# Fitting a minibinder helix to a DUF1819 protein

How does a helix settle against a surface that is both oily and charged? This site on a DUF1819 family protein from Mesotoga mixes valine, leucine, methionine and phenylalanine with acidic and basic side chains. Burying hydrocarbon is generally favorable, but taking water away from a charge carries a cost.

The target sequence: MSKLSKMLGFDRQIKKEWLDVTIELLFEGKNAQHIREMQERFMALDLPGKDARRKTRLVISRMWLDNNTKLIPLRKRALEILKENPEIDTRVFHWGMSIATYPFFRDIATIIGKLIALQGNFKVSQVHDRIGKIWGGRSTLTRACSRVIQTMIMWEIIESTKESKSYTAVQKLRVAVRRKQVAQWLIYSLLLSRENGSVPVEEIGRSPELFPFSIEIGVDALLFSNGIKLSHRGIKTDFISLKENNT

The starting binder, a 72-residue minibinder: GEEARRRLEKFLRGQLAILDAQQEAVERAKREVREGGGASKAAKEKRLFDLSFIGILIKRKKKRIEAELREL

Structure prediction before any mutation:
């Protein structure tokens, strides 16, 4: 149980407002202890179980509060963008942090993104079957996967179709990413999420991990960003990756 | 019908205006705590914490009303 929860990581339903409050407190300069206390009081309004609240706070902590050195620059940049542009839909940042923090969330997003690209929708059972092939047949896997899918529903990333347990992407969200710095930030989060740390240039605008968003950014704009480089692989394939920096 | 929908919309928007005013009052109270003298740092932090929680409750109620407006 404990070992499985650590490996999956994103195994709770997460309300958008819980993350939004966390970001707001970070923006105000509150320390982690203050934020945990506020989360406890605030989550008690909807989530009566003390253990459930603790487990939920751990999911959020790995996204926004802990000392993960790979994520700290990503969080800092997200807060800077929001400070300058407070009207931006925060779901963009919650999504990018989720795929960068949690391989389980990323793999579910990839499965859903591919199914939507292929057939316009997906059934929950299709996602369960495919995630099981990647993560193995564990007794708690289906429940954790369902909690990720419910999180996406609560964030209004996906919505029901006419068929039972069938969903599709919410179209309104796909136009939200027009700002250059937001697109750069999301591509950075995508690169962090990939095990090989690279994305083919032709895939940038249609990566399945980012299925909720319509991203219109040229390679030149990405290269202007300090953390991304262009490379050639083989005789004809260009890709972007994270610079070997700071090492 | 249509007239009942219009009356409900007007009521809900009135509730949002009240909640906006309450949110402004919370922000004023927070500024007064930060600028006020006489209180210890710990007392100010506790009061700001409580005011921040009240602000969260107001935001939640606004979101519920905004969702009702979207369903109209």
């Amino acid at each position: 149980m404990s070992k499985l929860s650590k490996m999956l990581g994103f195994d709770r339903q997460i309300k958008k407002e819980w993350l939004d409050v966390t970001i707001e407190l970070l923006f105000e300069g509150k320390n982690a202890q203050h934020i945990r206390e506020m989360q406890e009081r605030f989550m008690a309004l909807d989530l009566p179980g003390k253990d459930a609240r603790r487990k939920t706070r751990l999911v959020i902590s790995r996204m926004w509060l802990d000392n993960n050195t790979k994520l700290i620059p990503l969080r800092k940049r997200a807060l800077e963008i929001l400070k300058e542009n407070p009207e931006i839909d925060t779901r963009v940042f919650h999504w990018g942090m989720s795929i960068a923090t949690y391989p389980f969330f990323r793999d579910i997003a990839t499965i859903i993104g591919k199914l939507i690209a292929l057939q316009g929708n997906f059934k929950v059972s299709q996602v369960h079957d495919r995630i099981g092939k990647i993560w193995g047949g564990r007794s708690t896997l289906t429940r954790a996967c369902s909690r990720v899918i419910q999180t996406m529903i609560m964030w209004e990333i996906i919505e029901s179709t006419k068929e039972s347990k069938s969903y599709t992407a919410v179209q309104k969200l796909r136009v939200a990413v027009r700002r250059k710095q937001v697109a750069q930030w999301l591509i950075y989060s995508l690169l962090l999420s990939r095990e090989n740390g690279s994305v083919p240039v032709e895939e940038i605008g249609r990566s399945p991990e980012l299925f909720p968003f319509s991203i219109e950014i040229g390679v030149d704009a990405l290269l202007f960003s300090n953390g991304i480089k262009l490379s050639h692989r083989g005789i004809k394939t260009d890709f972007i990756s994270l610079k070997e920096n700071n090492t | 019908g249509e007239e009942a929908r219009r009356r409900l919309e007007k009521f809900l928007r009135g509730q949002l205006a009240i909640l906006d005013a309450q949110q402004e009052a919370v922000e004023r109270a927070k500024r007064e705590v930060r600028e006020g003298g006489g209180a210890s740092k710990a007392a100010k932090e506790k009061r700001l914490f409580d005011l921040s929680f009240i602000g969260i409750l107001i935001k939640r109620k606004k979101k519920r009303i905004e969702a009702e407006l979207r369903e109209l």

All structures and binding outcomes here are computed, not measured. The mutants form a ranked series, each built on and compared with the reference, meaning the best design so far. Mutated positions always belong to the binder.

## R to V at position 60

For R to V at position 60, the predicted outcome is a gain of affinity. On the binder's second helix, R60 forms salt bridges with target E17 and D46 and rests against F42 and L45, but it also sits near the positive K15. Valine instead touches target D20 and V21.

The pose shifts, so binder I56 trades target M38 for E24 and L25, binder L57 reaches target F42, and binder K63 leaves target K16. Less repulsion and new packing may outweigh the lost salt bridges. This mutant becomes the reference.

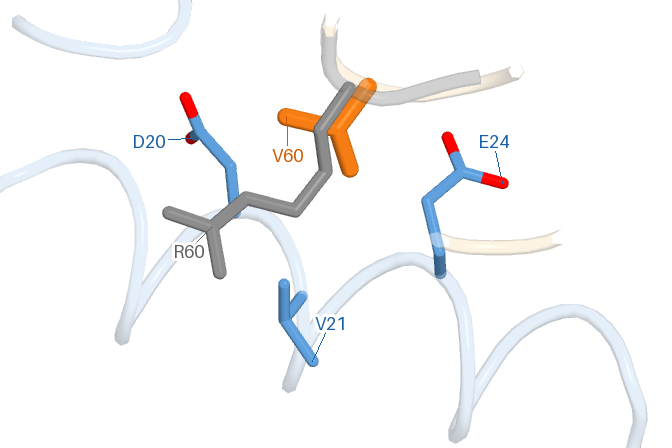
R to V at position 60 near target D20, V21 and E24, with the old binder laid onto the new pose, the old side chain gray, the new one orange and target residues blue. Dashes in these pictures mark polar contacts in a single prediction; a bond that most other predictions lack is treated as absent in the text.

## K to N at position 59

Changing K to N at position 59 is predicted to make the binder bind far worse. K59 forms salt bridges with target E24 and E28, whereas the mutant has no reliable placement. Asparagine is short and neutral, so it probably cannot replace that attraction. K59 stays.

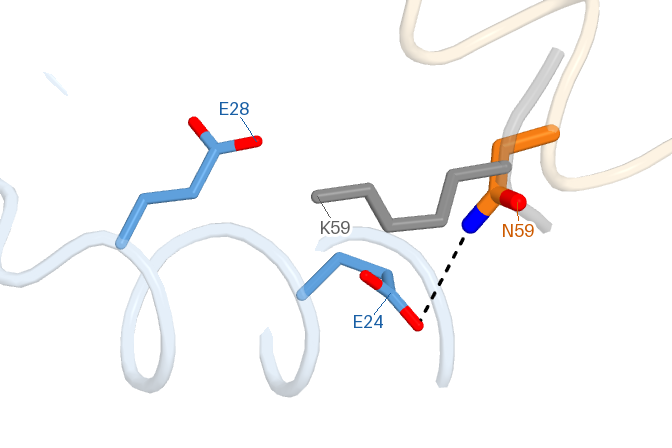
K to N at position 59, beside target E24 and E28.

## I to Y at position 56

With I to Y at position 56, the modelled affinity falls sharply. I56 nestles among target V21, E24, L25 and F42. No trustworthy pose emerges for tyrosine, whose large ring and hydroxyl may be hard to accommodate there. The reference is unchanged.

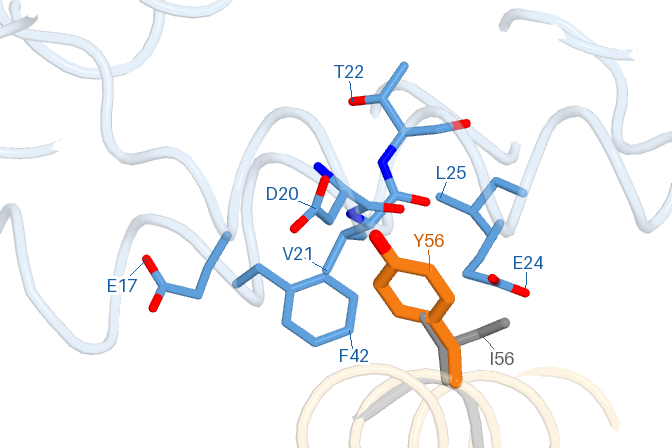
I to Y at position 56, overlaid on the earlier pose among target V21, E24, L25 and F42.

## I to N at position 56

Predicted binding for I to N at position 56 is far weaker than for the reference. Isoleucine's packing again gives way to an uncertain pose. Asparagine is similar in size but polar, which suggests that the patch around target V21, L25 and F42 needs a hydrophobic partner. I56 is retained.

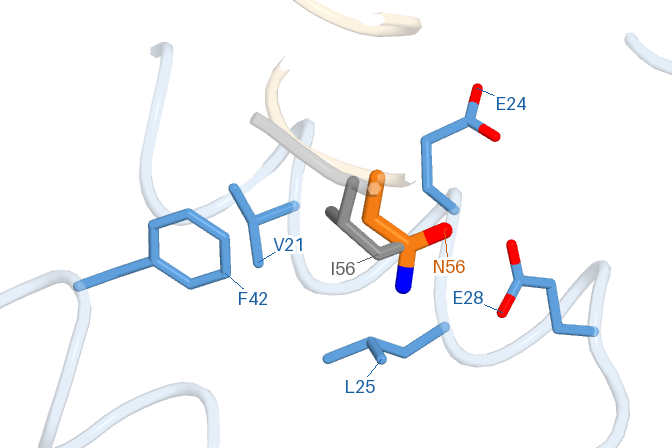
I to N at position 56, overlaid on the earlier pose near target V21, E24, L25 and F42.

## F to D at position 53, V to S at position 60

For F to D at position 53 with V to S at position 60, the prediction is a large loss of affinity. Binder F53 covers target M38, R41 and F42, while binder V60 meets D20 and V21. The mutant cannot be placed with confidence. Both mutations replace hydrophobic groups with polar ones, so either could be responsible, and neither is kept.

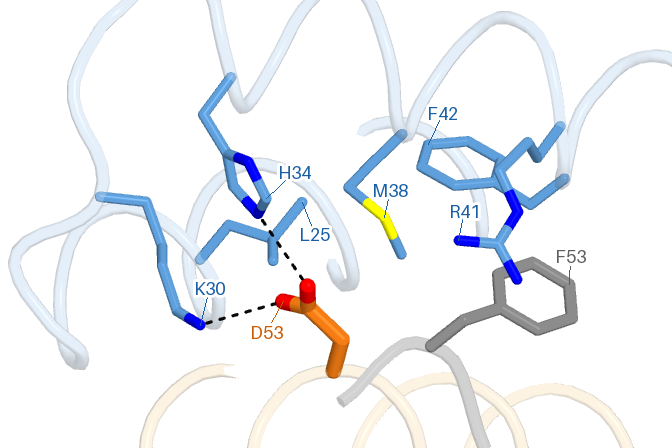
F to D at position 53, with target M38, R41 and F42 nearby.

## K to T at position 63

Swapping K to T at position 63 is expected to weaken binding. In the reference, K63 pairs with target E24, while threonine makes no lasting contact. Losing lysine's charge and reach is the likely cause, and K63 remains.

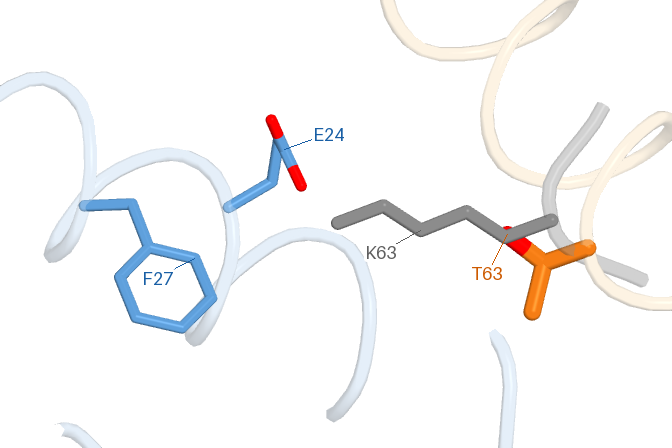
K to T at position 63, beside target E24 and F27.

## L to I at position 57

With L to I at position 57, the computed affinity stays about where it was. Both isomers lean on target F42, so this contact seems tolerant of a change in branching. The reference keeps leucine.

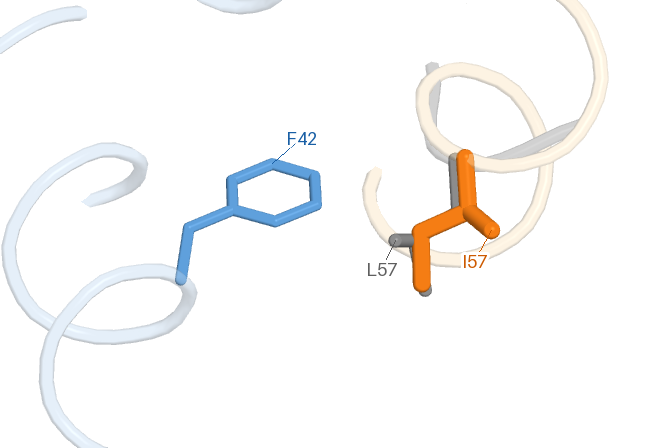
L to I at position 57, next to target F42.

## I to L at position 56, L to V at position 57

Modelled binding for I to L at position 56 with L to V at position 57 is stronger than for the reference. L56 keeps target V21, E24 and L25 and exchanges F42 for M38. The smaller V57 still touches target F42, though binder V60 loses D20 and V21.

The pair may fit the hydrophobic patch more comfortably, but neither mutation can be credited alone. Both enter the new reference.

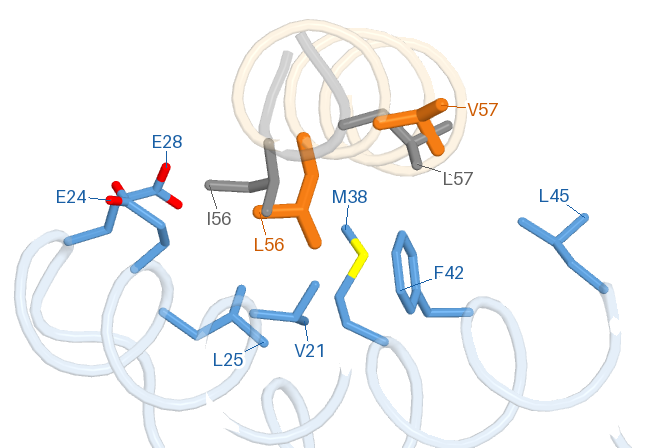
I to L at position 56 and L to V at position 57, facing target V21, E24, L25, M38 and F42.

## K to D at position 59, R to H at position 64

For K to D at position 59 with R to H at position 64, the computed result is a steep loss of affinity. Binder K59 pairs with target E24 and E28, and binder R64 with E17. The mutant has no dependable pose. Aspartate would probably repel the glutamates, and histidine is mostly neutral, but their effects cannot be separated. Both are dropped.

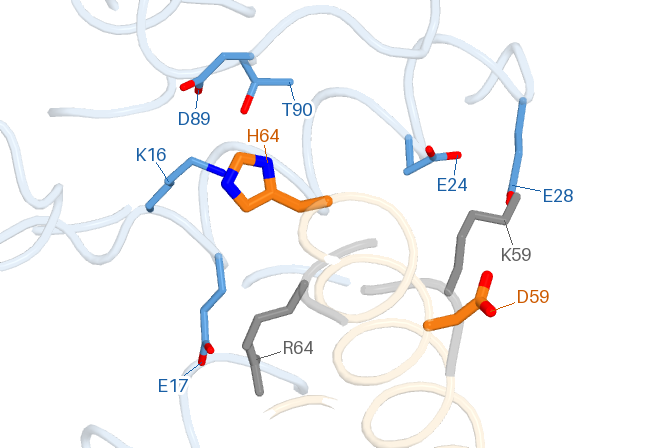
K to D at position 59 and R to H at position 64, with target E17, E24 and E28.

## K to Y at position 59

Mutating K to Y at position 59 makes predicted binding much worse. The model cannot settle on a pose. Tyrosine offers plenty of packing surface but no positive charge for target E24 and E28, so charge again looks like the missing ingredient. Lysine stays.

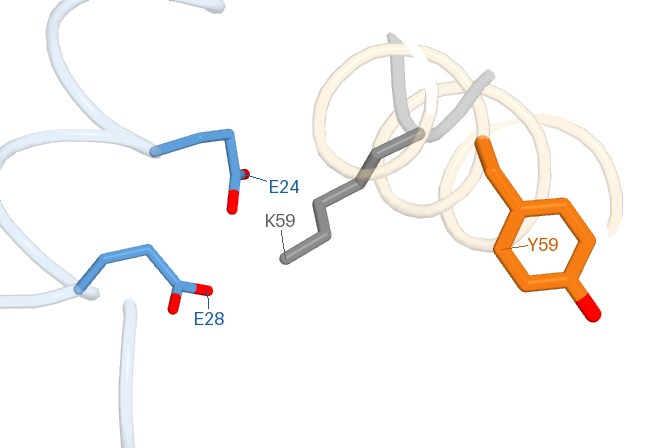
K to Y at position 59, opposite target E24 and E28.

## F to P at position 49, L to I at position 56

With F to P at position 49 and L to I at position 56, the expected affinity falls a long way. F49 lies against target H34, E37 and M38, while proline holds no stable contact. In a shifted pose, I56 meets target E24, L25 and E28 but misses V21 and M38. Binder V60 regains target D20 and V21, but binder F53, V57 and K59 lose L45, F42 and E28, respectively.

Proline tends to disrupt helices, and isoleucine serves in earlier references, so proline is the likelier cause, though it is not tested alone. Neither mutation carries forward.

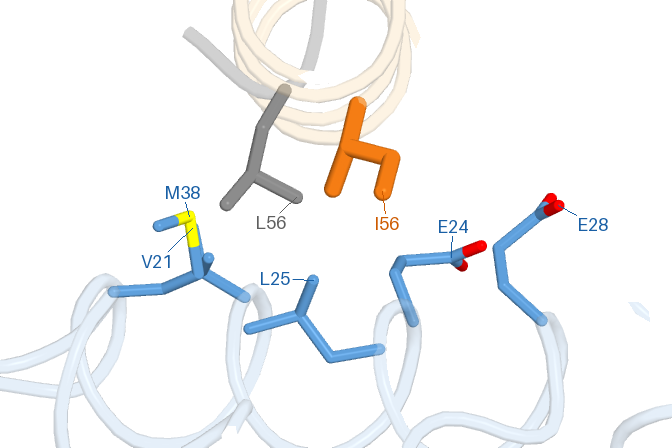
L to I at position 56, among target V21, E24, L25, E28 and M38.

## F to Y at position 49

Computed binding for F to Y at position 49 is weaker than for the reference. The ring still meets target H34 and M38 but loses E37. The added hydroxyl may be awkward to bury or may nudge the ring aside. F49 is retained.

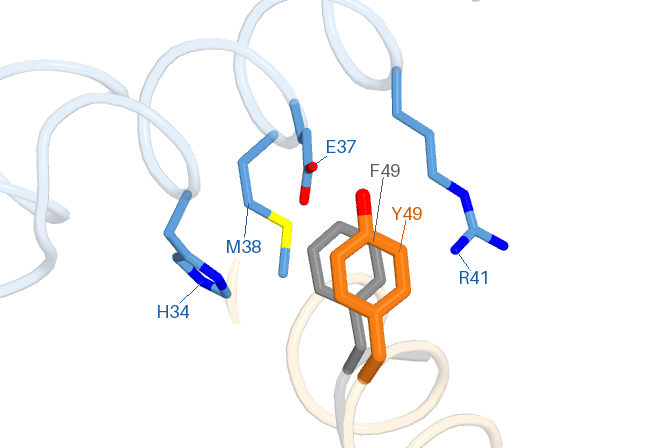
F to Y at position 49, beside target H34, E37, M38 and R41.

## V to M at position 60, R to K at position 64

For V to M at position 60 with R to K at position 64, the model predicts a gain of affinity. V60 in this reference touches only target F42, while the longer methionine spans D20, V21 and F42. K64 merely grazes target E17, where arginine forms a salt bridge, and binder L56 loses target V21.

Methionine's broader packing plausibly outweighs those losses, although the mutations are not tested separately. Both pass into the reference.

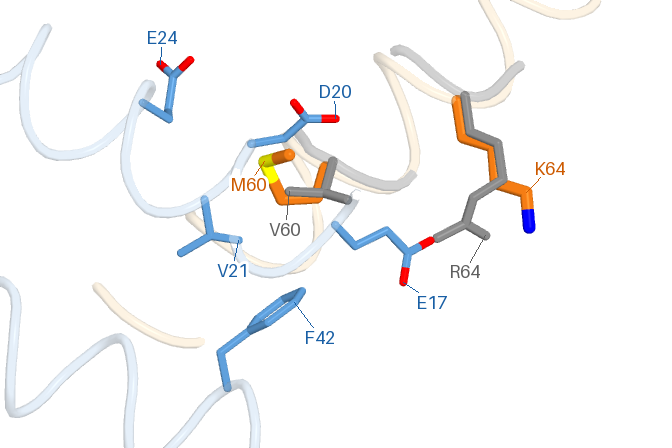
V to M at position 60 and R to K at position 64, near target E17, D20, V21 and F42.

## S to W at position 52, E to Q at position 71

Together, S to W at position 52 and E to Q at position 71 are predicted to make binding far worse. Binder S52 just brushes target M38, and binder E71 has no persistent partner. The mutant's placement is uncertain. Tryptophan may crowd the interface, though an effect of glutamine cannot be excluded. Neither is adopted.

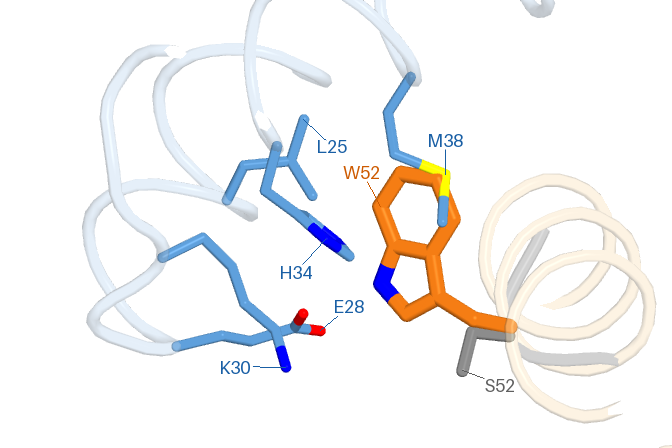
S to W at position 52, overlaid on the earlier pose near target L25, E28, H34 and M38.

## F to A at position 53, R to H at position 70

With F to A at position 53 and R to H at position 70, the modelled affinity drops steeply. F53 covers target M38, R41, F42 and L45, a surface alanine hardly reaches, and H70 loses arginine's contact with target E87.

Elsewhere, binder L56 trades target E24 and M38 for V21, and binder K59 loses E28. Binder F49 gains target R41, but binder K46 also approaches that like charge. Removing the ring probably matters most, though the pairing leaves this unproven. The reference stands.

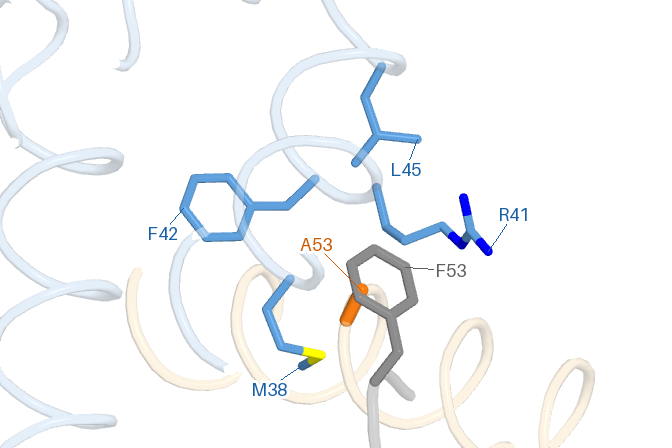
F to A at position 53, facing target M38, R41, F42 and L45.

## What this target wants from a binder

The best design in the series: GEEARRRLEKFLRGQLAILDAQQEAVERAKREVREGGGASKAAKEKRLFDLSFIGLVIKMKKKKIEAELREL

It differs from the start by L56, V57, M60 and K64, and is predicted to bind far better, with a confidently modelled interface.

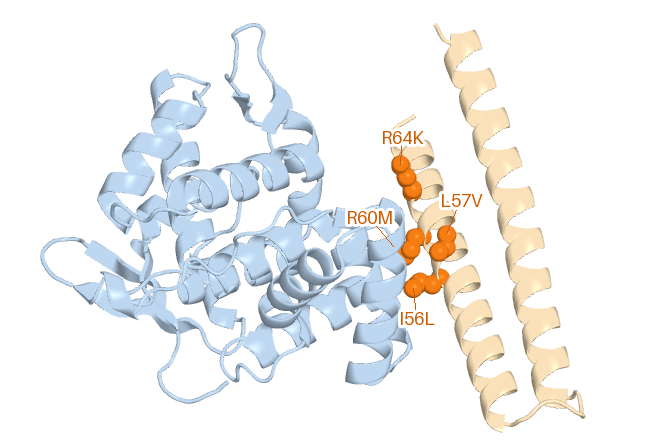
The final complex, with the target pale blue, the binder pale orange and side chains that differ from the start as orange spheres.

The predictions favor a hydrophobic stripe along the binder's second helix. Phenylalanines at 49 and 53 cover the region around target M38. Position 56 suits a medium aliphatic side chain, with L56 beside V57 faring best, and position 60 suits a hydrophobic residue such as methionine that reaches target V21 and F42.

They also favor complementary charges alongside that stripe, particularly lysines at 59 and 63 facing the acidic patch of target E24 and E28. Binder D50 pairs with target R41, though no mutant tests it.

The predictions argue against removing either lysine, placing a polar or bulky residue at 56, or adding a hydroxyl at 49. Less directly, the paired mutations warn against proline at 49, bulk at 52 and losing the ring at 53.